Biochemist: A phenylalanine juts from a helix on our target, a calponin-homology domain-containing protein from Euthyneura. How does the starting nanobody meet it?

Target: MAENRAKKSGLGADIEKKLEYRYDQEEAAGTMTAVMNWVNAVTAGEHEPIANQSQKELHRALRDGVMLCKLINKLLASEGKNKVSFQKKVASPFVAMGNIESYNKGAAEYGLSKEFLFQSGDLWEGRKGPFLNVINGIHSLGFLANSKGFQPAYTGQQTKLLDLE

Starting nanobody: EVQLVESGGGLVQPGGSLRLSCAASDYNVSVKPNGWYRQAPGKGREFVAAISSTGHTMYADSVKGRFTISRDNSKNTVYLQMNSLRAEDTAVYYCAAGQFVNIDEEYWGQGTQVTVSS

The two are predicted to dock like this:
């Protein structure tokens, strides 16, 4: 049977639901806990820690891009590379968008592949499906940092990603 | 110096449309995020819309589906298309320049008045 594309919900809704399912699978596998622990460890003493691994708390803690910029700046500094600029006082989505773009530029400079950079809306809006892109980005960054010998090491499990095609 | 000049405001009836323009000088609209804010009388400044350097957009919930931010890099200009205007959209609209390394430094135009009334 050919795949049914004529459902009234549309193709975009189907894709987002698949991402939500994959989010739940990764959470059950412990990925969000590993991400939280690593981000907290790398930014220890410089940022309020993420309190738990729930999607709501990860969104609250990461949403303004500040913690992510601090994270990538630790990684860049470990290689003697220039830090990215960011705004610590985030009064609007506009400022957060700027911080997230700075994080992405820093992650690319550190060597993270383009497919693991996420869009500002994936983080800011907090929808569960798109938020998986944020988690996968940090997860992949952790493995990249491990490959470079960065400490503290990321302890997430390398999982086989399902092809969405 | 970064300069932002808003235009396109005016008086319009509810349900009408306006297109605001923000012409930038000494600032390249393609390399940093650009945004629109508004301020109604007696209220604080409210975020309206933003466009990233890669063209990704974000909107305040109050304008989502009615307003569209866009950018023309060849004219170094950012636009806000406002459709289905309502009385609560009445405000001075400001264009904002992207994030800069100076903490707490923001660049704003002088604003353009939008008035939605019968």
């Amino acid at each position: 049977m050919a795949e049914n594309r004529a459902k009234k919900s549309g193709l975009g809704a189907d894709i987002e639901k698949k991402l939500e399912y994959r989010y739940d699978q990764e959470e059950a596998a412990g990925t969000m806990t590993a991400v939280m622990n690593w981000v907290n460890a790398v930014t220890a003493g410089e940022h309020e820690p993420i309190a738990n691994q729930s999607q709501k708390e990860l969104h609250r803690a990461l949403r303004d891009g500040v913690m992510l910029c601090k994270l990538i700046n630790k990684l860049l500094a470990s290689e003697g590379k220039n830090k990215v600029s960011f705004q610590k006082k985030v009064a609007s989505p506009f400022v957060a968008m700027g911080n997230i773009e700075s994080y992405n530029k820093g992650a690319a400079e550190y060597g993270l592949s383009k497919e693991f950079l996420f869009q500002s809306g994936d983080l800011w809006e907090g929808r569960k499906g798109p938020f998986l892109n944020v988690i996968n980005g940090i997860h992949s960054l952790g493995f990249l940092a491990n490959s470079k010998g960065f400490q503290p090491a990321y302890t997430g499990q390398q999982t086989k990603l399902l092809d969405l095609e | 110096e970064v300069q932002l000049v808003e235009s396109g405001g005016g008086l319009v009836q509810p349900g009408g449309s306006l297109r605001l323009s923000c012409a930038a000088s000494d600032y390249n609209v393609s390399v940093k995020p650009n945004g629109w804010y508004r301020q109604a009388p007696g209220k604080g400044r409210e975020f309206v819309a933003a466009i990233s350097s890669t063209g990704h957009t974000m909107y305040a919930d109050s304008v989502k589906g009615r307003f569209t931010i866009s950018r023309d890099n060849s004219k170094n200009t950012v636009y806000l298309q406002m459709n289905s205007l309502r009385a609560e959209d009445t405000a001075v609209y400001y264009c904002a320049a992207g994030q800069f390394v100076n903490i707490d430094e923001e660049y704003w135009g002088q604003g353009t008045q939008v008035t939605v009334s019968s």

Structural biologist: All structures and effects here are computed, and none rests on a binding measurement. Numbering is sequential along each chain, not an antibody scheme. That ring is the target's F94, surrounded by the binder's P33, Y37, F47, A50 and A96. The binder's CDR2 loop reaches target M97, E101 and Q119.

Biochemist: The first candidate makes the binder substitutions K32→A in CDR1 and M58→I in CDR2. K32 has no steady contact; M58 rests on target P93, M97 and W124.

Structural biologist: Predicted binding is greatly improved, making this the running best. A32 grazes target E101, and I58 keeps methionine's partners. A stiffer, branched side chain may suit that hydrophobic patch, but either substitution could be responsible.

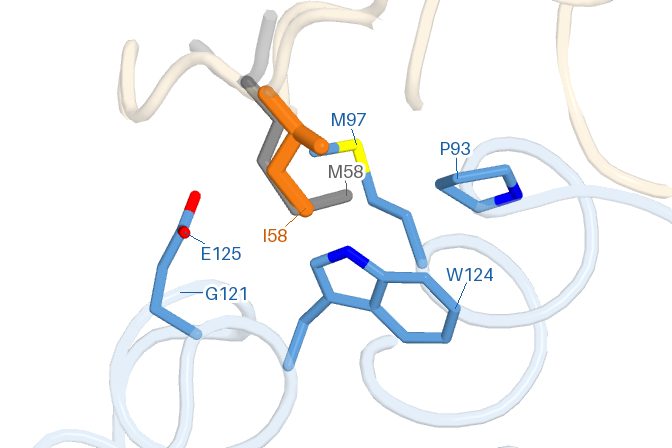
M58→I beside target P93, M97 and W124, with the old side chain gray, the new one orange and target residues blue. Throughout, dashed lines are the polar contacts of just the one model drawn; the text goes by what most predictions agree on, which may be fewer bonds.

Biochemist: What about G35→Y with S52→N? G35 brushes target F94, and S52 lies against target M97.

Structural biologist: Predicted binding is sharply reduced, and no reliable pose emerges. Both residues grow, perhaps crowding a close fit.

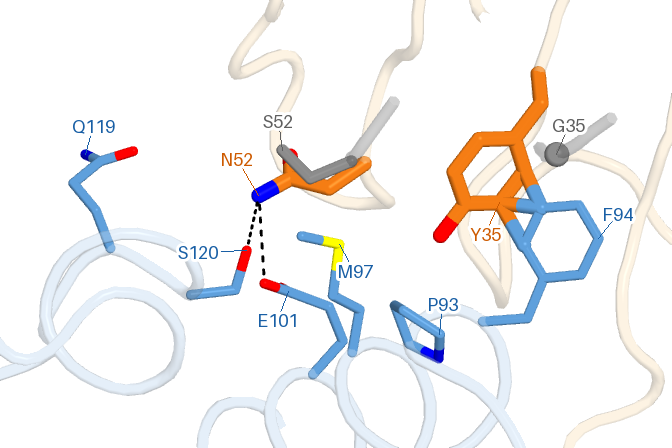
G35→Y and S52→N near target F94, M97 and E101.

Biochemist: And P33→Y with S53→H? P33 touches target F94, M97, G98 and E101; S53 hydrogen-bonds to E101 through its backbone and side chain.

Structural biologist: The result is greatly reduced predicted binding, with no dependable placement. Histidine may be unable to copy serine's short hydrogen bond.

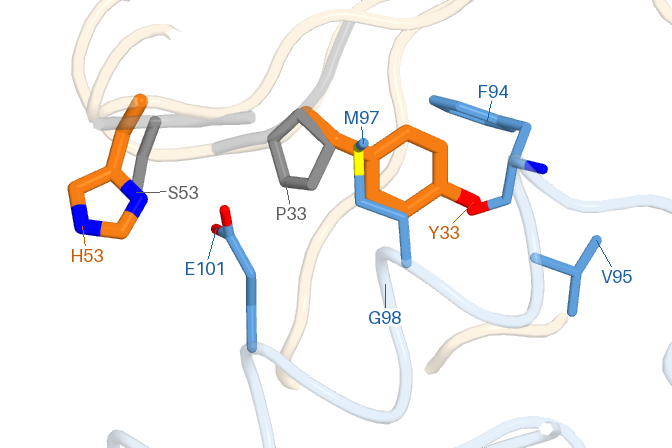
P33→Y and S53→H near target F94, M97 and E101, with the variant laid onto the earlier pose.

Biochemist: Suppose P33→F, at that same spot, comes with V31→W and I51→V? V31 skims target K105, and I51 skims target M97.

Structural biologist: Predicted binding is much reduced, and the pose is uncertain. A rigid ring at 33 may fit poorly against the helix, though it isn't tested alone.

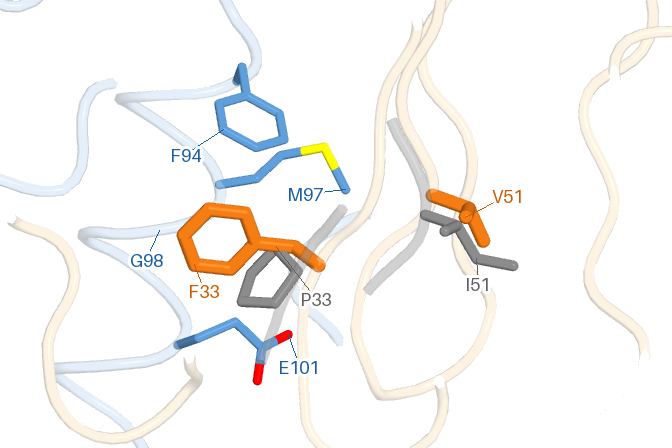
P33→F and I51→V near target F94, M97 and E101.

Biochemist: How do I51→F and T54→V fare? I51 has only that light contact, while T54 hydrogen-bonds to target Q119.

Structural biologist: They leave predicted binding heavily reduced, without a convincing pose. Valine has threonine's shape but no hydroxyl, so losing that bond is a plausible cost.

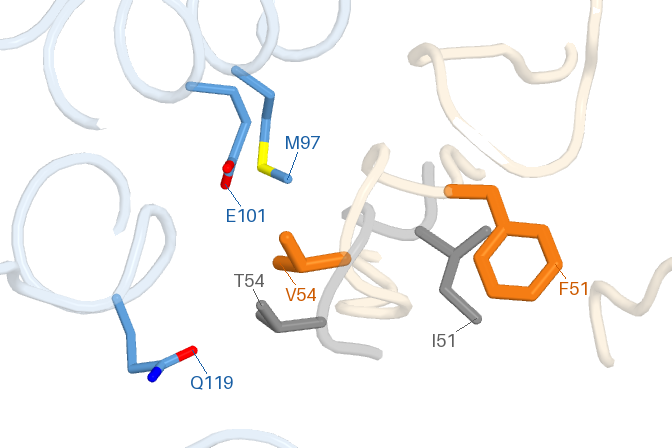
I51→F and T54→V near target M97, E101 and Q119.

Biochemist: In CDR3, neither V101 nor I103 touches the target steadily. What do V101→N and I103→F do?

Structural biologist: Predicted binding is improved, and both enter the running best. The binder's N101 still has no steady partner, but F103 reaches target V95. The larger ring probably adds hydrophobic contact, although the asparagine may contribute indirectly.

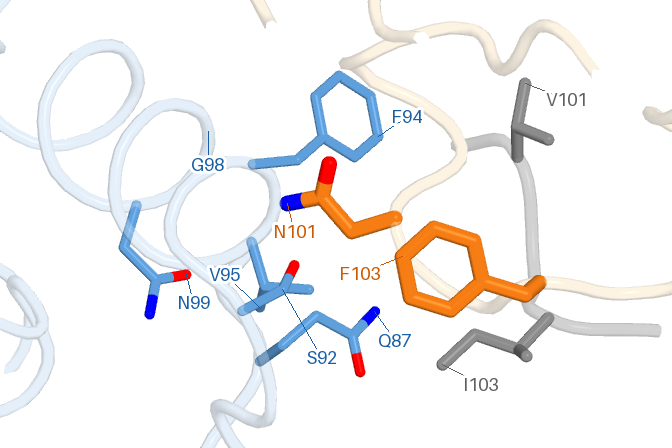
V101→N and I103→F near target F94, V95 and N99.

Biochemist: Then take P33→I, S53→K and F103→V. P33 sits on target F94, M97 and E101, S53 bonds to E101, and F103 meets V95.

Structural biologist: Predicted binding is reduced, and the pose shifts. I33 keeps target F94 and M97, K53 only grazes E101 despite their opposite charges, and V103 loses steady contact. The binder gains contacts with target S120 and E125 but loses some with S92 and Q119, apparently a poor exchange.

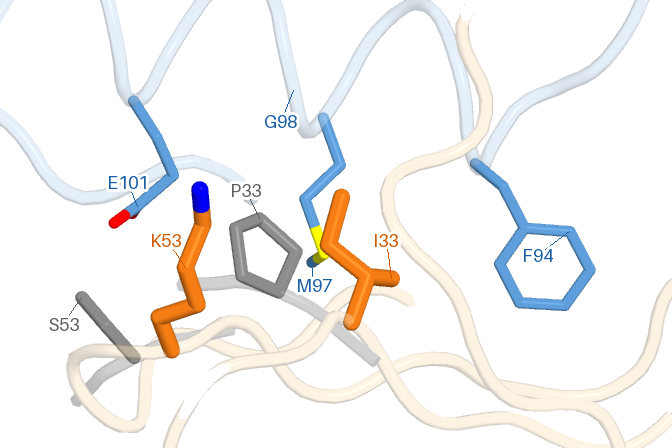
P33→I and S53→K near target F94, M97 and E101.

Biochemist: What of T54→H with H56→N? Both original residues hydrogen-bond to target Q119, and H56 also leans on it.

Structural biologist: Here predicted binding is strongly reduced, and the complex has no trustworthy pose. Both replacements can form hydrogen bonds, so geometry may matter more than polarity alone.

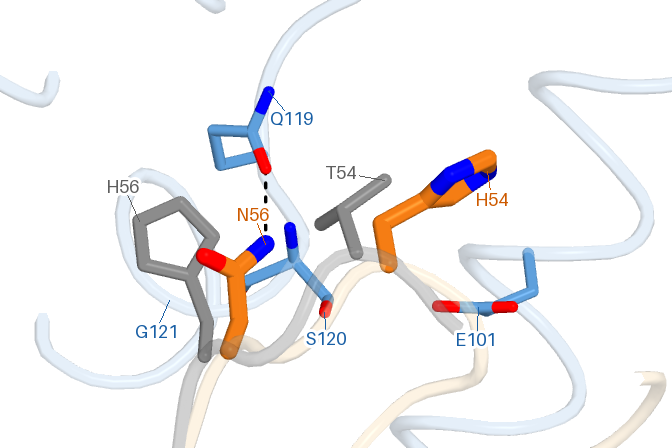
T54→H and H56→N near target E101, Q119 and G121.

Biochemist: And P33→V with T54→F, replacing the proline over target F94 and the threonine bonded to target Q119?

Structural biologist: Predicted binding is again greatly reduced, with the placement unresolved. Phenylalanine cannot supply threonine's hydrogen bond, which may be part of the cause.

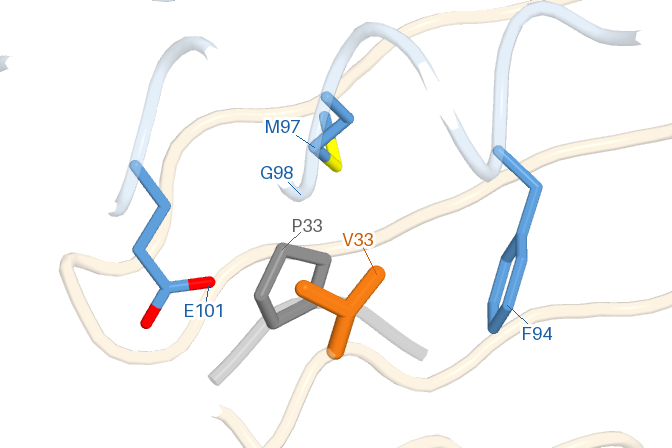
P33→V near target F94, M97 and E101.

Biochemist: Consider N34→Y, I51→P and F103→M. N34 brushes target F94, I51 brushes M97, and F103 rests on V95.

Structural biologist: No credible pose survives, and predicted binding is sharply reduced. Proline removes a backbone hydrogen-bond donor and could distort the strand leading into CDR2, but the causes can't be separated.

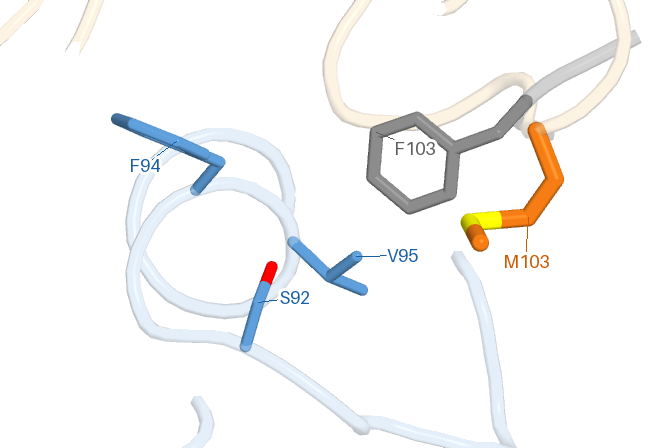
F103→M near target S92, F94 and V95.

Biochemist: What about G35→L, just touching target F94, together with F103→Y, on target V95?

Structural biologist: Predicted binding is far reduced, with no settled pose. Both candidates that give position 35 a side chain fare this way, suggesting little room beside the target's ring.

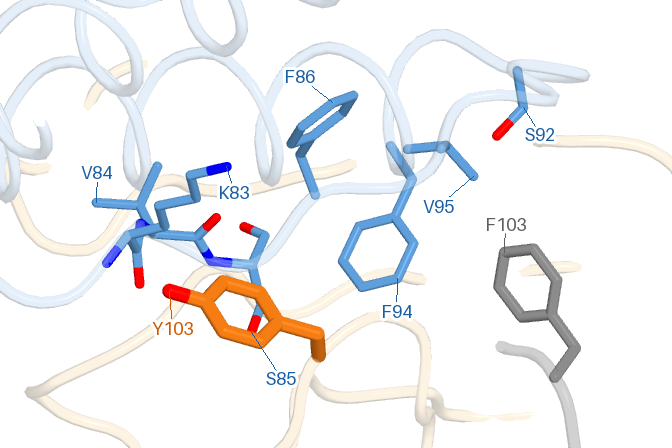
F103→Y near target F86, F94 and V95, with the variant laid onto the earlier pose.

Biochemist: How about S53→T and A96→Y? S53 holds target E101, and A96 sits against target F94.

Structural biologist: They give much reduced predicted binding and no reliable pose. Threonine keeps a hydroxyl, so I suspect tyrosine crowds F94, though the extra methyl at 53 could also interfere.

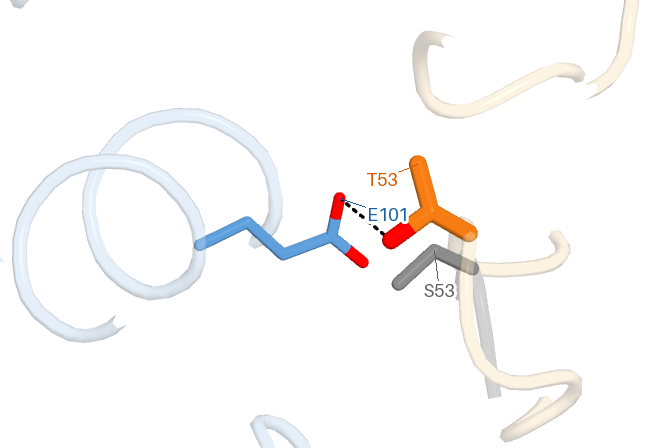
S53→T beside target E101.

Biochemist: Now V31→Y and I58→L. V31 skims target K105, while I58 covers target P93, M97 and W124.

Structural biologist: Predicted binding is reduced. Y31 still only skims K105. L58 keeps M97 and W124 but loses P93, and the binder's F47 leaves target S92. Branching position may matter on this patch.

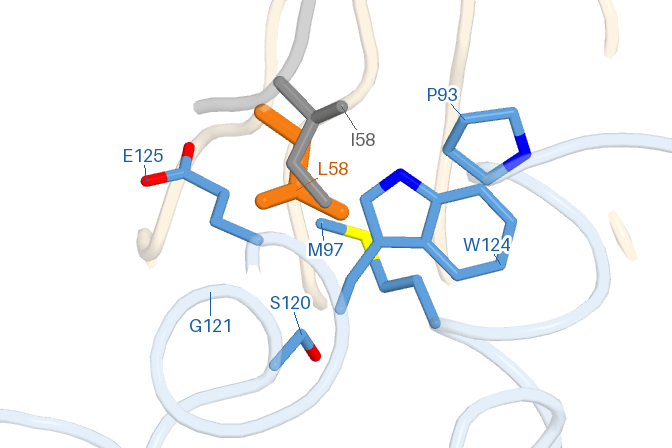
I58→L beside target P93, M97 and W124.

Biochemist: What happens with S53→D, at the bond to target E101, and G98→S, where the binder's glycine grazes target F94?

Structural biologist: Predicted binding is severely reduced, and the pose is indeterminate. Aspartate would put a negative charge beside glutamate, and serine may crowd F94.

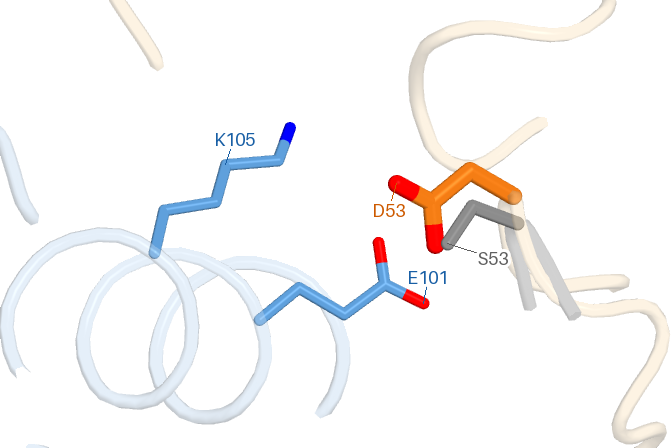
S53→D near target E101 and K105.

Biochemist: Take P33→R, H56→S and F100→I. P33 contacts target F94, M97 and E101, H56 bonds to and leans on target Q119, and F100 has no steady partner.

Structural biologist: Predicted binding is greatly improved, and all three join the running best. R33 hydrogen-bonds to the backbone of target F94 and lies along F94, M97 and G98. S56 still touches target Q119 and bonds to the backbone of G121, while I100 packs against target E101 and K105.

Elsewhere, the binder's K64 forms a salt bridge with target E125, I58 reaches target S120 and N101 reaches target V84, though F47 loses target S92. Arginine's flexible stem and polar tip plausibly suit the helix, but the credit can't be divided.

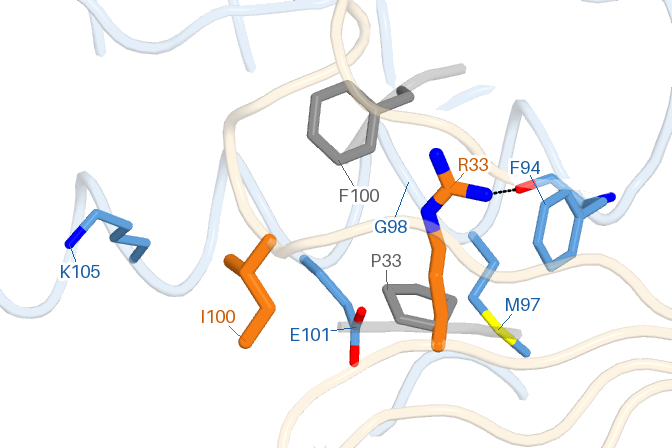
P33→R and F100→I near target F94, M97, G98, E101 and K105.

Biochemist: And I51→Y, A97→V and F103→P? I51 brushes target M97, and A97 brushes F94. In this running best, F103 spans target S85, F86, Q87, G98 and N99.

Structural biologist: Predicted binding is greatly reduced. Y51 and V97 remain marginal contacts. P103 keeps target S85 and F86 and bonds to Q87 through its backbone, but no longer reaches G98 or N99. The binder's N101 loses target V84 and S85. Proline seems too short to bridge loop and helix, and fresh contacts from the binder's R33 and E106 don't compensate.

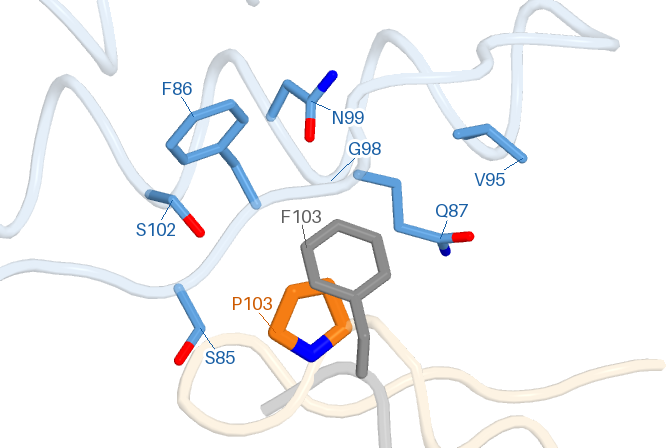
F103→P near target S85, F86, Q87, G98 and N99.

Biochemist: What of R33→Q, S53→Y and N101→Y? R33 bonds to target F94's backbone and S53 to target E101. N101 touches target V84 and K105 and bonds to S85's backbone.

Structural biologist: The outcome is sharply reduced predicted binding. Q33 bonds to the backbones of target F94 and G98, but Y53 only grazes target E101 and K105, and Y101 has no steady contact. The binder's Y37 loses target S92, and F47 loses target F94. Those losses probably outweigh new CDR2 contacts with target E101 and Q119.

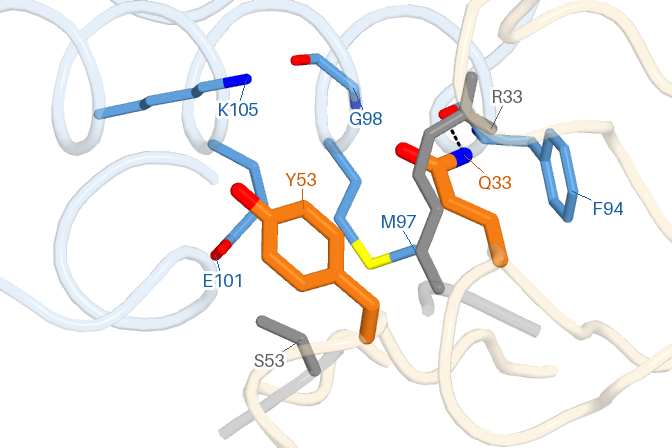
R33→Q and S53→Y near target F94, M97, E101 and K105.

Biochemist: And S56→V with I100→M? S56 touches target Q119 and bonds to G121's backbone; I100 lies on target E101 and K105.

Structural biologist: Predicted binding is strongly reduced. V56 keeps Q119 but loses the bond to G121, and M100 only brushes target E101 and S102. The binder's R33 gains contact with E101, yet S53 and T54 each lose a hydrogen bond and I58 leaves target S120. Removing one hydroxyl may unsettle all of CDR2, although methionine could share the blame.

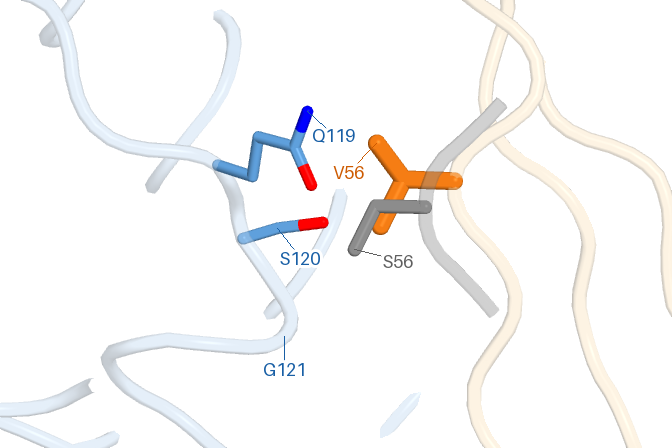
S56→V near target Q119, S120 and G121.

Biochemist: Which design comes out best overall?

Structural biologist: The one carrying K32→A, P33→R, H56→S, M58→I, F100→I, V101→N and I103→F. Its predicted binding is greatly improved over the start, and its interface is modelled with confidence.

Final nanobody: EVQLVESGGGLVQPGGSLRLSCAASDYNVSVARNGWYRQAPGKGREFVAAISSTGSTIYADSVKGRFTISRDNSKNTVYLQMNSLRAEDTAVYYCAAGQINNFDEEYWGQGTQVTVSS

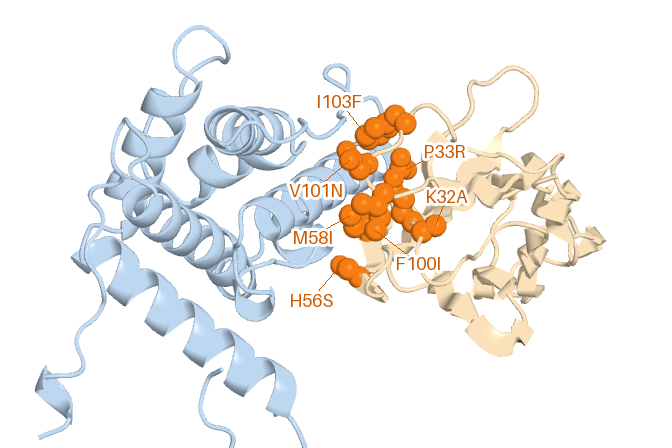
The final complex, with the target pale blue, the binder pale orange and side chains that differ from the start as orange spheres.

Biochemist: So what does this target want from a binder?

Structural biologist: The predictions favor enclosing target F94 with the binder's Y37, F47 and small A96, while R33 lies along the helix and bonds to its backbone. In CDR2 they favor small hydroxyl side chains at 53, 54 and 56, facing target E101, Q119 and G121, and isoleucine at 58 on target M97 and W124. Nearby, the binder's K64 pairs with target E125. In CDR3, I100 covers target E101 and K105, N101 bonds to the loop at target S85, and aromatic F103 bridges that loop and the helix.

They disfavor added bulk at binder positions 35 and 96, rings larger than proline at 33, and replacing I51, S53, T54 or F103. Because substitutions always come in groups, each preference remains an inference.